Let's begin with the target, a DUF3303 domain-containing protein from the TACK group, or possibly just one domain of it: MRYVLITKPYGDPSRDEVVKAMGIAKRIVENPESAVPNAKLLFAYAGKAKPEFYTAWEASDPEGLAEEFLKFTPLGFHTELLPVESLDEWLARFI

And here is the starting binder, a nanobody of 113 residues: QVQLQESGGGLVQAGGSLRLSCAASGNISLRLYAGWYRQAPGKEREFVAAIDWDGSTFYADSVKGRFTISRDNAKNTVYLQMNSLKPEDTAVYYCASLLGLYWGQGTQVTVSS

I'll number residues sequentially along each chain, without any antibody scheme. The site on the target had a helical side (P62, E63, A66, E67, F69, L70 and T73), a strand side (K8, H78, T79, E80 and L81), and some loop residues (Y10, G11, D12 and P74).

The starting binder laid CDR1 against the helical side and set CDR3 across both helix and strand. Its framework residues E44 and R45 formed salt bridges with the target's K8 and E80, while its F47 and F58 rested against the target's Y10.

Every structure and every effect on binding that I'll describe was computed, and none was measured. A script chose the substitutions, making each on the best design so far.

The first trial was L98I, in CDR3, and the variant's predicted affinity stayed level with the starting design's. Leucine had rested against the target's E63. Isoleucine kept that contact and also reached A66, to no evident benefit, so leucine stayed.

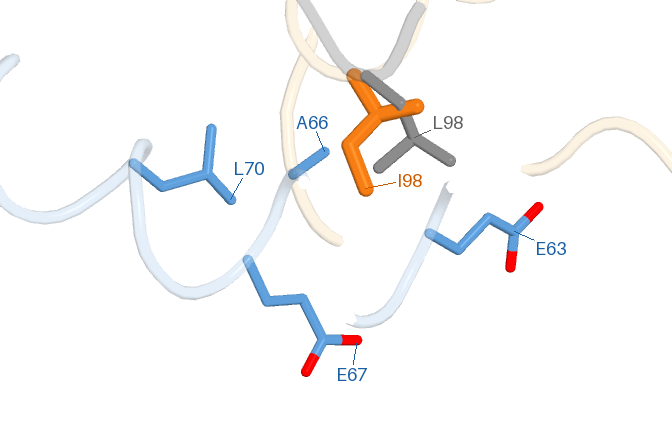
L98I near the target's E63, A66, E67 and L70, with the old side chain gray, the new one orange and target residues blue. Throughout, dashed lines are the polar contacts of just the one model drawn; a bond that most other predictions lack is treated as absent in the text.

Here's my read on L32I, in CDR1: no real difference in predicted binding. Leucine had packed against the target's E67, whereas isoleucine only grazed E67 and L70. The binder's Y33 gained a hydrogen bond to the target's T73, which may have offset the looser fit. The substitution was not kept.

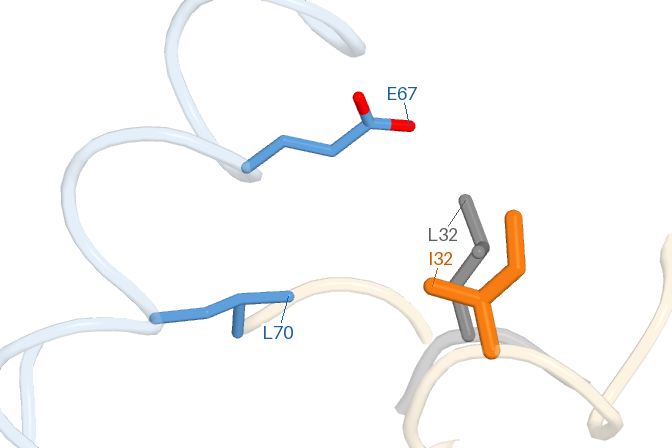
L32I beside the target's E67 and L70.

The modelled effect of G100T, in CDR3, was a large improvement in target engagement. Glycine had hardly reached the target's L81. Threonine packed against E80 and hydrogen-bonded to the L81 backbone, and the binder's Y102 settled against the target's E63. The binder's L99 lost its own backbone bond to L81, and W103 left E80, but a side chain anchored to the strand apparently outweighed both losses. This became the best design so far.

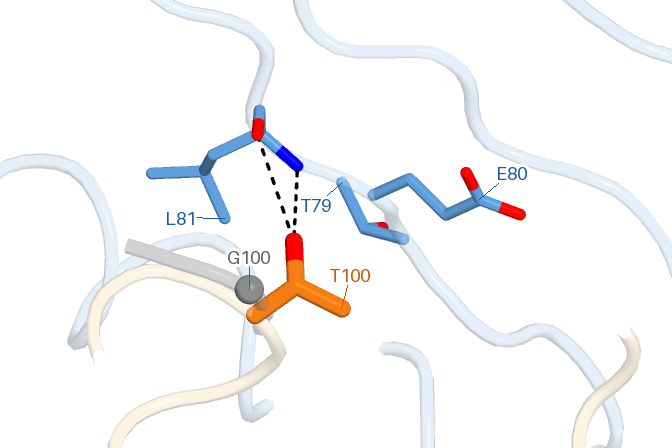
G100T beside the target's T79, E80 and L81.

Y102L, also in CDR3, was a large loss for predicted binding. Tyrosine had both leaned on the target's E63 and hydrogen-bonded to it, while leucine made no lasting contact with the target. Leucine is shorter and has no hydroxyl to offer a carboxylate, and either could have mattered. Tyrosine stayed.

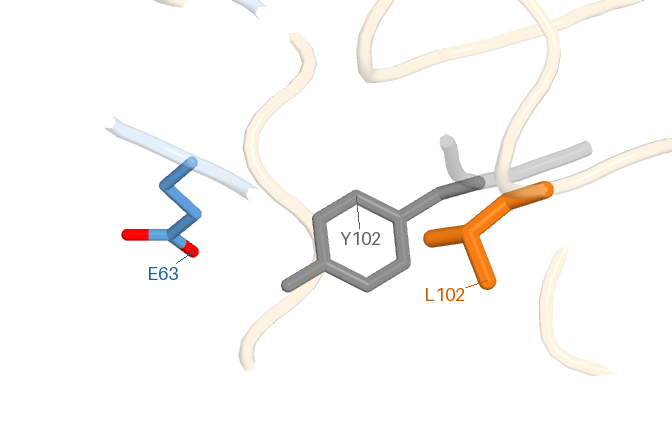
Y102L near the target's E63.

The Y33H variant, changed in CDR1, had a computed affinity about level with the best design so far. Histidine lay against the target's L70 as tyrosine had, suggesting that a smaller aromatic ring could do the same job. The salt bridge from the binder's R45 to the target's E80 disappeared, with no clear net cost. Histidine was not adopted.

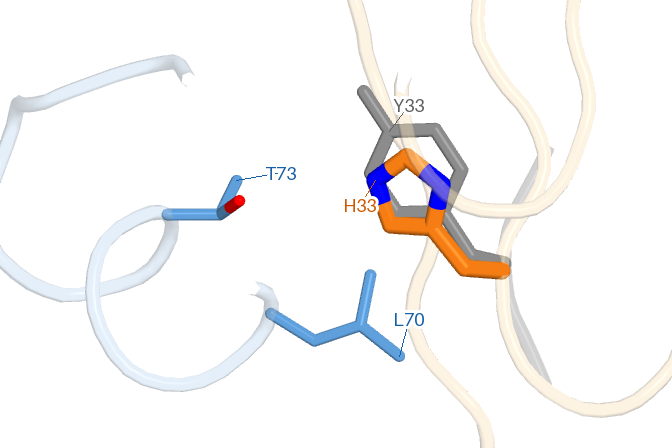
Y33H beside the target's L70 and T73.

My read on L99F, in CDR3, was a loss in predicted affinity. Leucine had sat among the target's A66, F69, L70, T79 and L81, a largely nonpolar patch between helix and strand. Phenylalanine touched the same residues, and the binder's L32 even gained the target's L70. The contacts don't explain the loss, though the rigid ring may have fitted less comfortably. Leucine stayed.

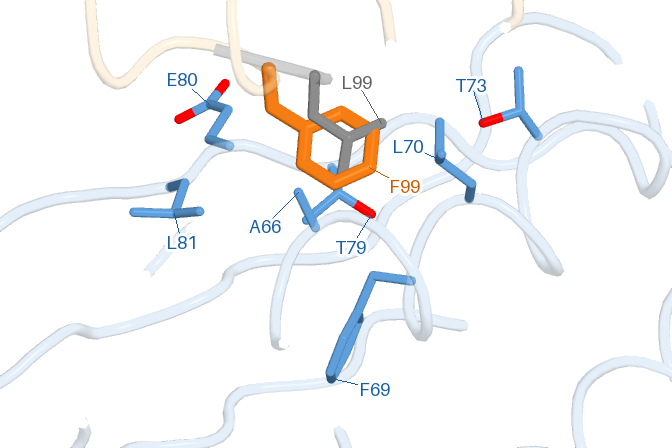
L99F among the target's A66, F69, L70, T79 and L81.

With A50M, in CDR2, modelled engagement was reduced. Alanine had just brushed the target's T73, and methionine reached both L70 and T73. Elsewhere, the binder's L101 traded the target's E63 for L81 and P83, its L32 left E67, and its L99 left F69. I suspect the extra bulk nudged the binder out of its seat. Alanine was retained.

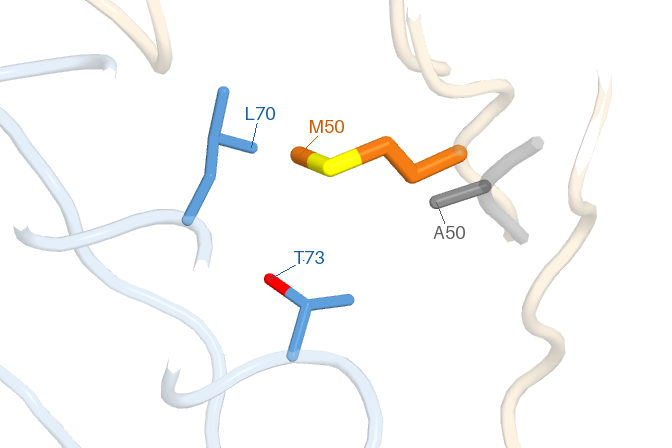
A50M beside the target's L70 and T73.

Y33S was a large loss for predicted binding, and was dropped. Tyrosine had covered the target's L70, but with serine the complex could not be placed reliably, so I have no new contacts to compare. Presumably a small polar side chain was a poor replacement for a ring against that leucine.

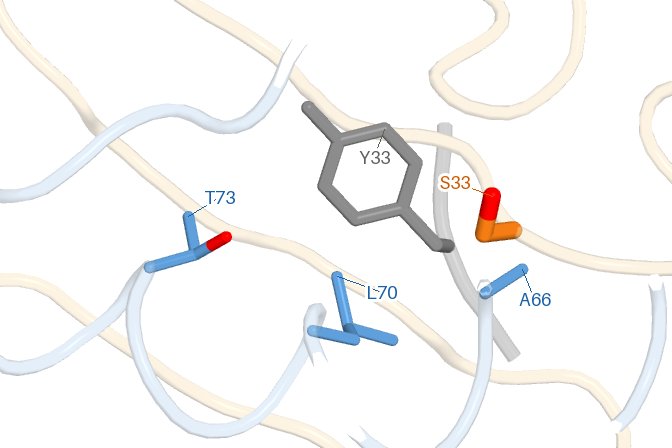
Y33S near the target's A66, L70 and T73.

The Y33W variant's predicted affinity rose above that of the best design so far. Tryptophan kept tyrosine's contact with the target's L70 and added a hydrogen bond to T73. Around it, the binder's L32 gained the target's L70, its L101 gained L81, and its Y37 hydrogen-bonded to H78. A broad ring carrying an NH donor plausibly suited a spot where leucine and threonine lay side by side. This became the new best design so far, carrying both G100T and Y33W.

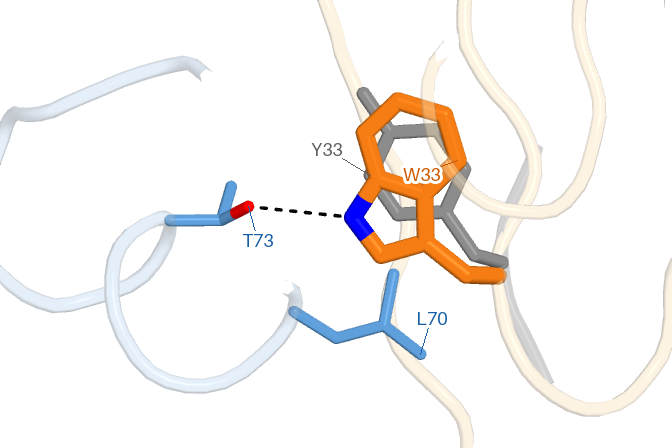
Y33W beside the target's L70 and T73.

Here's how I read L101Q, in CDR3: a large drop in predicted affinity. Leucine had nestled against the target's P62, E63 and L81, and the glutamine variant gave no trustworthy bound arrangement. Proline and leucine offer greasy surfaces, which an amide would probably cover poorly. Leucine stayed.

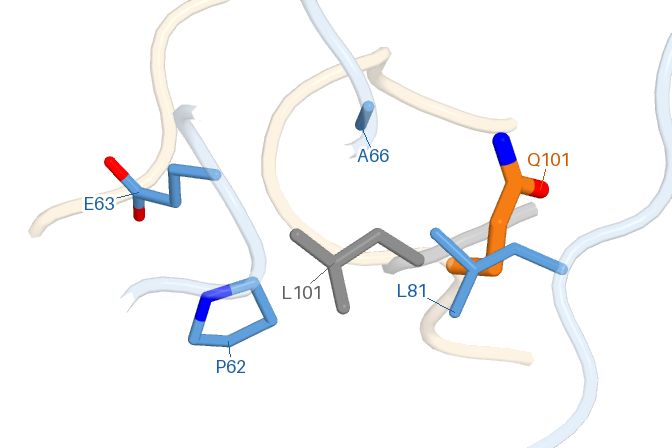
L101Q, with the variant laid onto the earlier design's pose, near the target's P62, E63, A66 and L81.

The computed effect of L98H left engagement comparable to the best design so far. Histidine rested on the target's E63 just as leucine had, although the binder's L32 lost the target's L70. Taken with the isoleucine result, this suggested a fairly tolerant position. Leucine was kept.

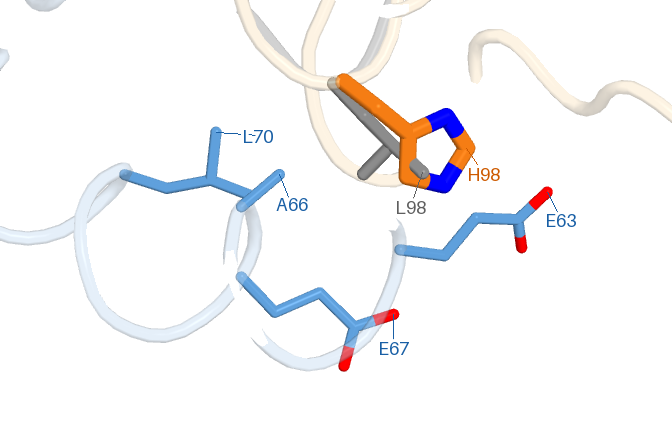
L98H near the target's E63, A66, E67 and L70.

W33G was a heavy loss for predicted binding, and was discarded. Glycine removed the side chain that had packed on the target's L70 and bonded to T73, and no dependable pose emerged. As with serine, the missing ring seemed the likely cause, though a more flexible loop could have contributed.

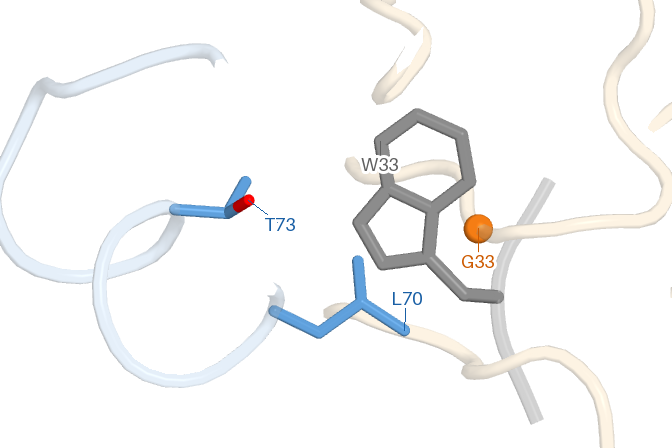
W33G near the target's L70 and T73.

The L99I variant's predicted affinity sank far below the best design so far. Leucine had fitted against the target's A66, F69, L70 and T79, while isoleucine left the binder's placement uncertain. These side chains are isomers, so I infer that shape mattered, with isoleucine branching closer to the backbone. Leucine stayed.

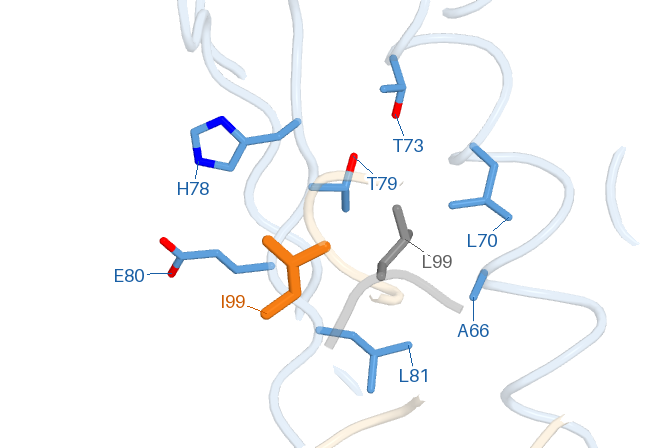
L99I near the target's A66, L70, T79 and L81.

My read on L101K was a large loss in modelled affinity, and it was not kept. Lysine still touched the target's P62 and L81, but it lost leucine's contact with E63 and formed no salt bridge to that glutamate. The binder's W33 also lost its bond to the target's T73. Together with glutamine, this pointed to a preference for a nonpolar side chain.

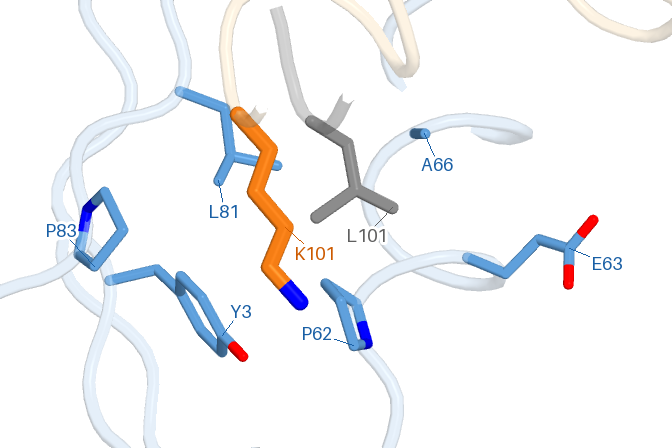
L101K near the target's P62, E63, L81 and P83.

With L99M, predicted engagement was reduced. Methionine met the target's A66, F69, L70 and T79 just as leucine had, so the contacts offer no explanation. Perhaps its flexible, unbranched chain filled the space less snugly. Leucine was retained.

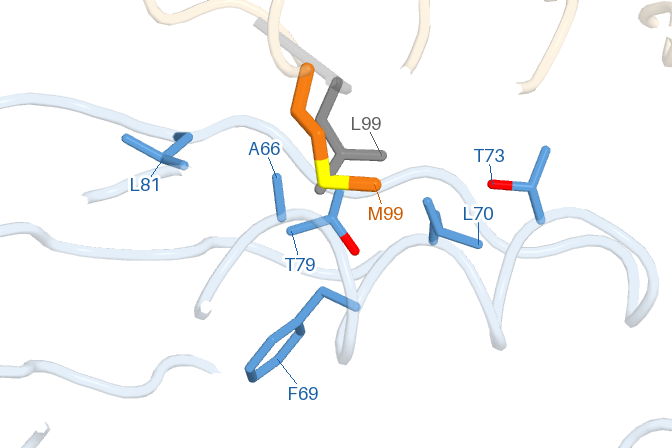
L99M among the target's A66, F69, L70 and T79.

L99N was a large loss for computed binding. Asparagine still touched the target's L70 and T79 and hydrogen-bonded to the F69 backbone, but it gave up leucine's packing on A66 and F69. The binder's L32 also left the target's L70. The new bond apparently could not repay putting an amide in a nonpolar patch, and leucine stayed.

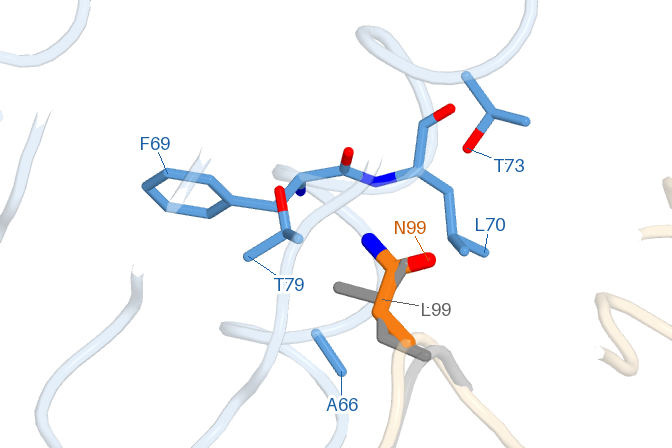
L99N among the target's A66, F69, L70 and T79.

The T100V variant's predicted affinity fell far below the best design so far. This was an instructive comparison, because valine is essentially threonine with a methyl in place of the hydroxyl. It still packed on the target's E80 but lost the bond to the L81 backbone. The binder's L99 regained its backbone bond to L81, its Y37 gained E80, and its L32 lost L70. The hydroxyl therefore looked central to the benefit of threonine, which stayed.

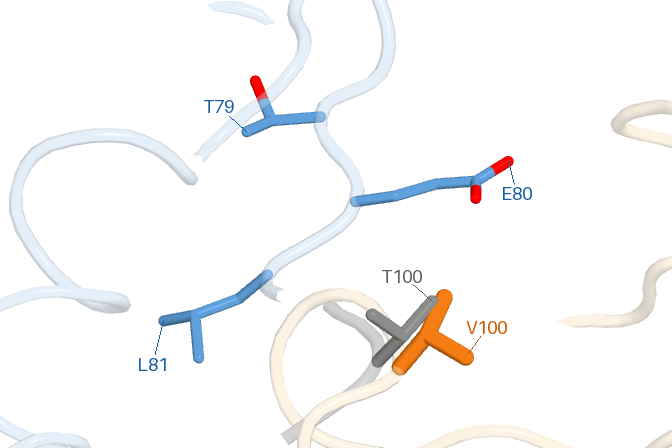
T100V beside the target's T79, E80 and L81.

Here's my read on W33V: a large loss in predicted affinity. Valine still touched the target's L70 but could not bond to T73, and the binder's L32 shifted from L70 to E63. Histidine had matched tyrosine without that bond, so the missing ring probably accounted for much of the loss. Tryptophan stayed.

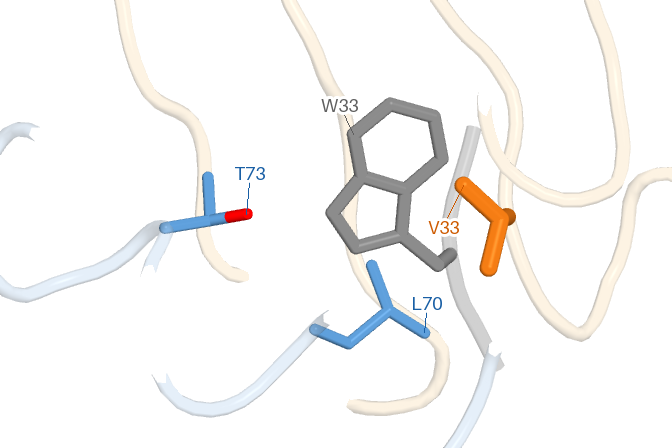
W33V beside the target's L70 and T73.

The modelled effect of L32Q was reduced engagement. Glutamine kept leucine's packing on the target's E67 and L70 and added a hydrogen bond to E67. Meanwhile the binder's D61 gained the target's G11, and its L101 lost L81. A bond at a probably water-exposed glutamate may have been worth less than leucine's nonpolar surface. The substitution was not kept.

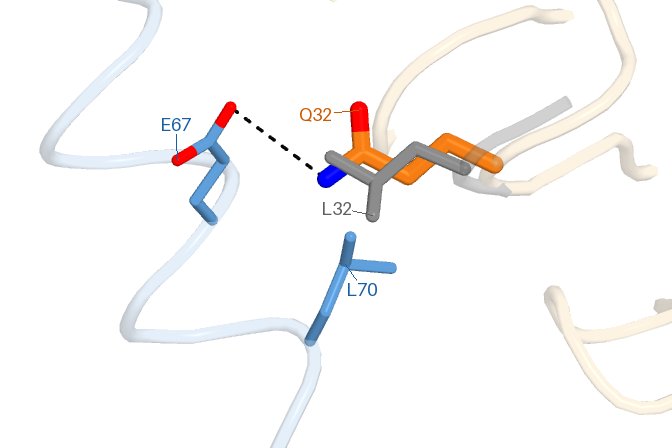
L32Q beside the target's E67 and L70.

That left the design carrying G100T and Y33W as the overall best. It was predicted to bind far better than the starting nanobody, with moderate confidence in the modelled interface.

Here is its sequence: QVQLQESGGGLVQAGGSLRLSCAASGNISLRLWAGWYRQAPGKEREFVAAIDWDGSTFYADSVKGRFTISRDNAKNTVYLQMNSLKPEDTAVYYCASLLTLYWGQGTQVTVSS

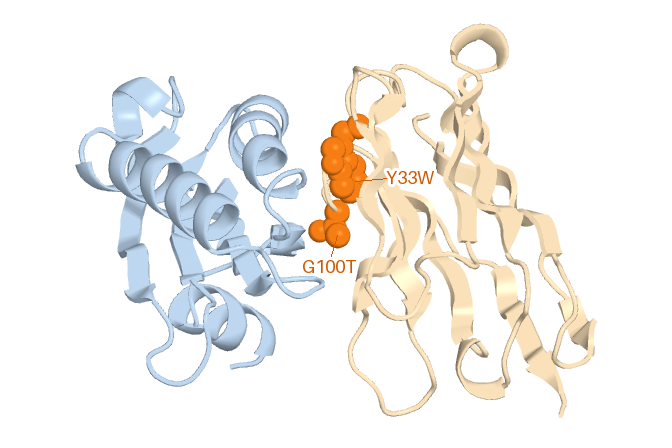
The whole final complex, with the target pale blue, the binder pale orange and the side chains changed by Y33W and G100T as orange spheres.

So what did this target want from a binder? The predictions favored a closely fitted, nonpolar CDR3 contact with hydrogen bonds alongside it. At binder position 99 they favored leucine, against the target's A66, F69, L70 and T79, and even other hydrophobic side chains fell short. They favored leucine at 101 too, against the target's P62 and L81. Between those positions, threonine at 100 offered a hydroxyl to the target's L81 backbone, and tyrosine at 102 engaged the target's E63. In CDR1, they favored an aromatic ring at 33 over the target's L70, best of all tryptophan, which also bonded to T73.

Binder position 98 tolerated isoleucine or histidine, and position 32 accepted either leucine or isoleucine. The binder's Y37, E44, R45, F47 and F58 also contacted the target, but were never varied, so their importance went untested.

The predictions argued against small, nonaromatic residues at 33, the polar or charged replacements tried at 32, 99 and 101, methionine's bulk at 50, and nonpolar stand-ins at 100 and 102. Above all, they favored side chains whose shape and chemistry matched their surroundings, since an extra contact or hydrogen bond did not by itself make a better design.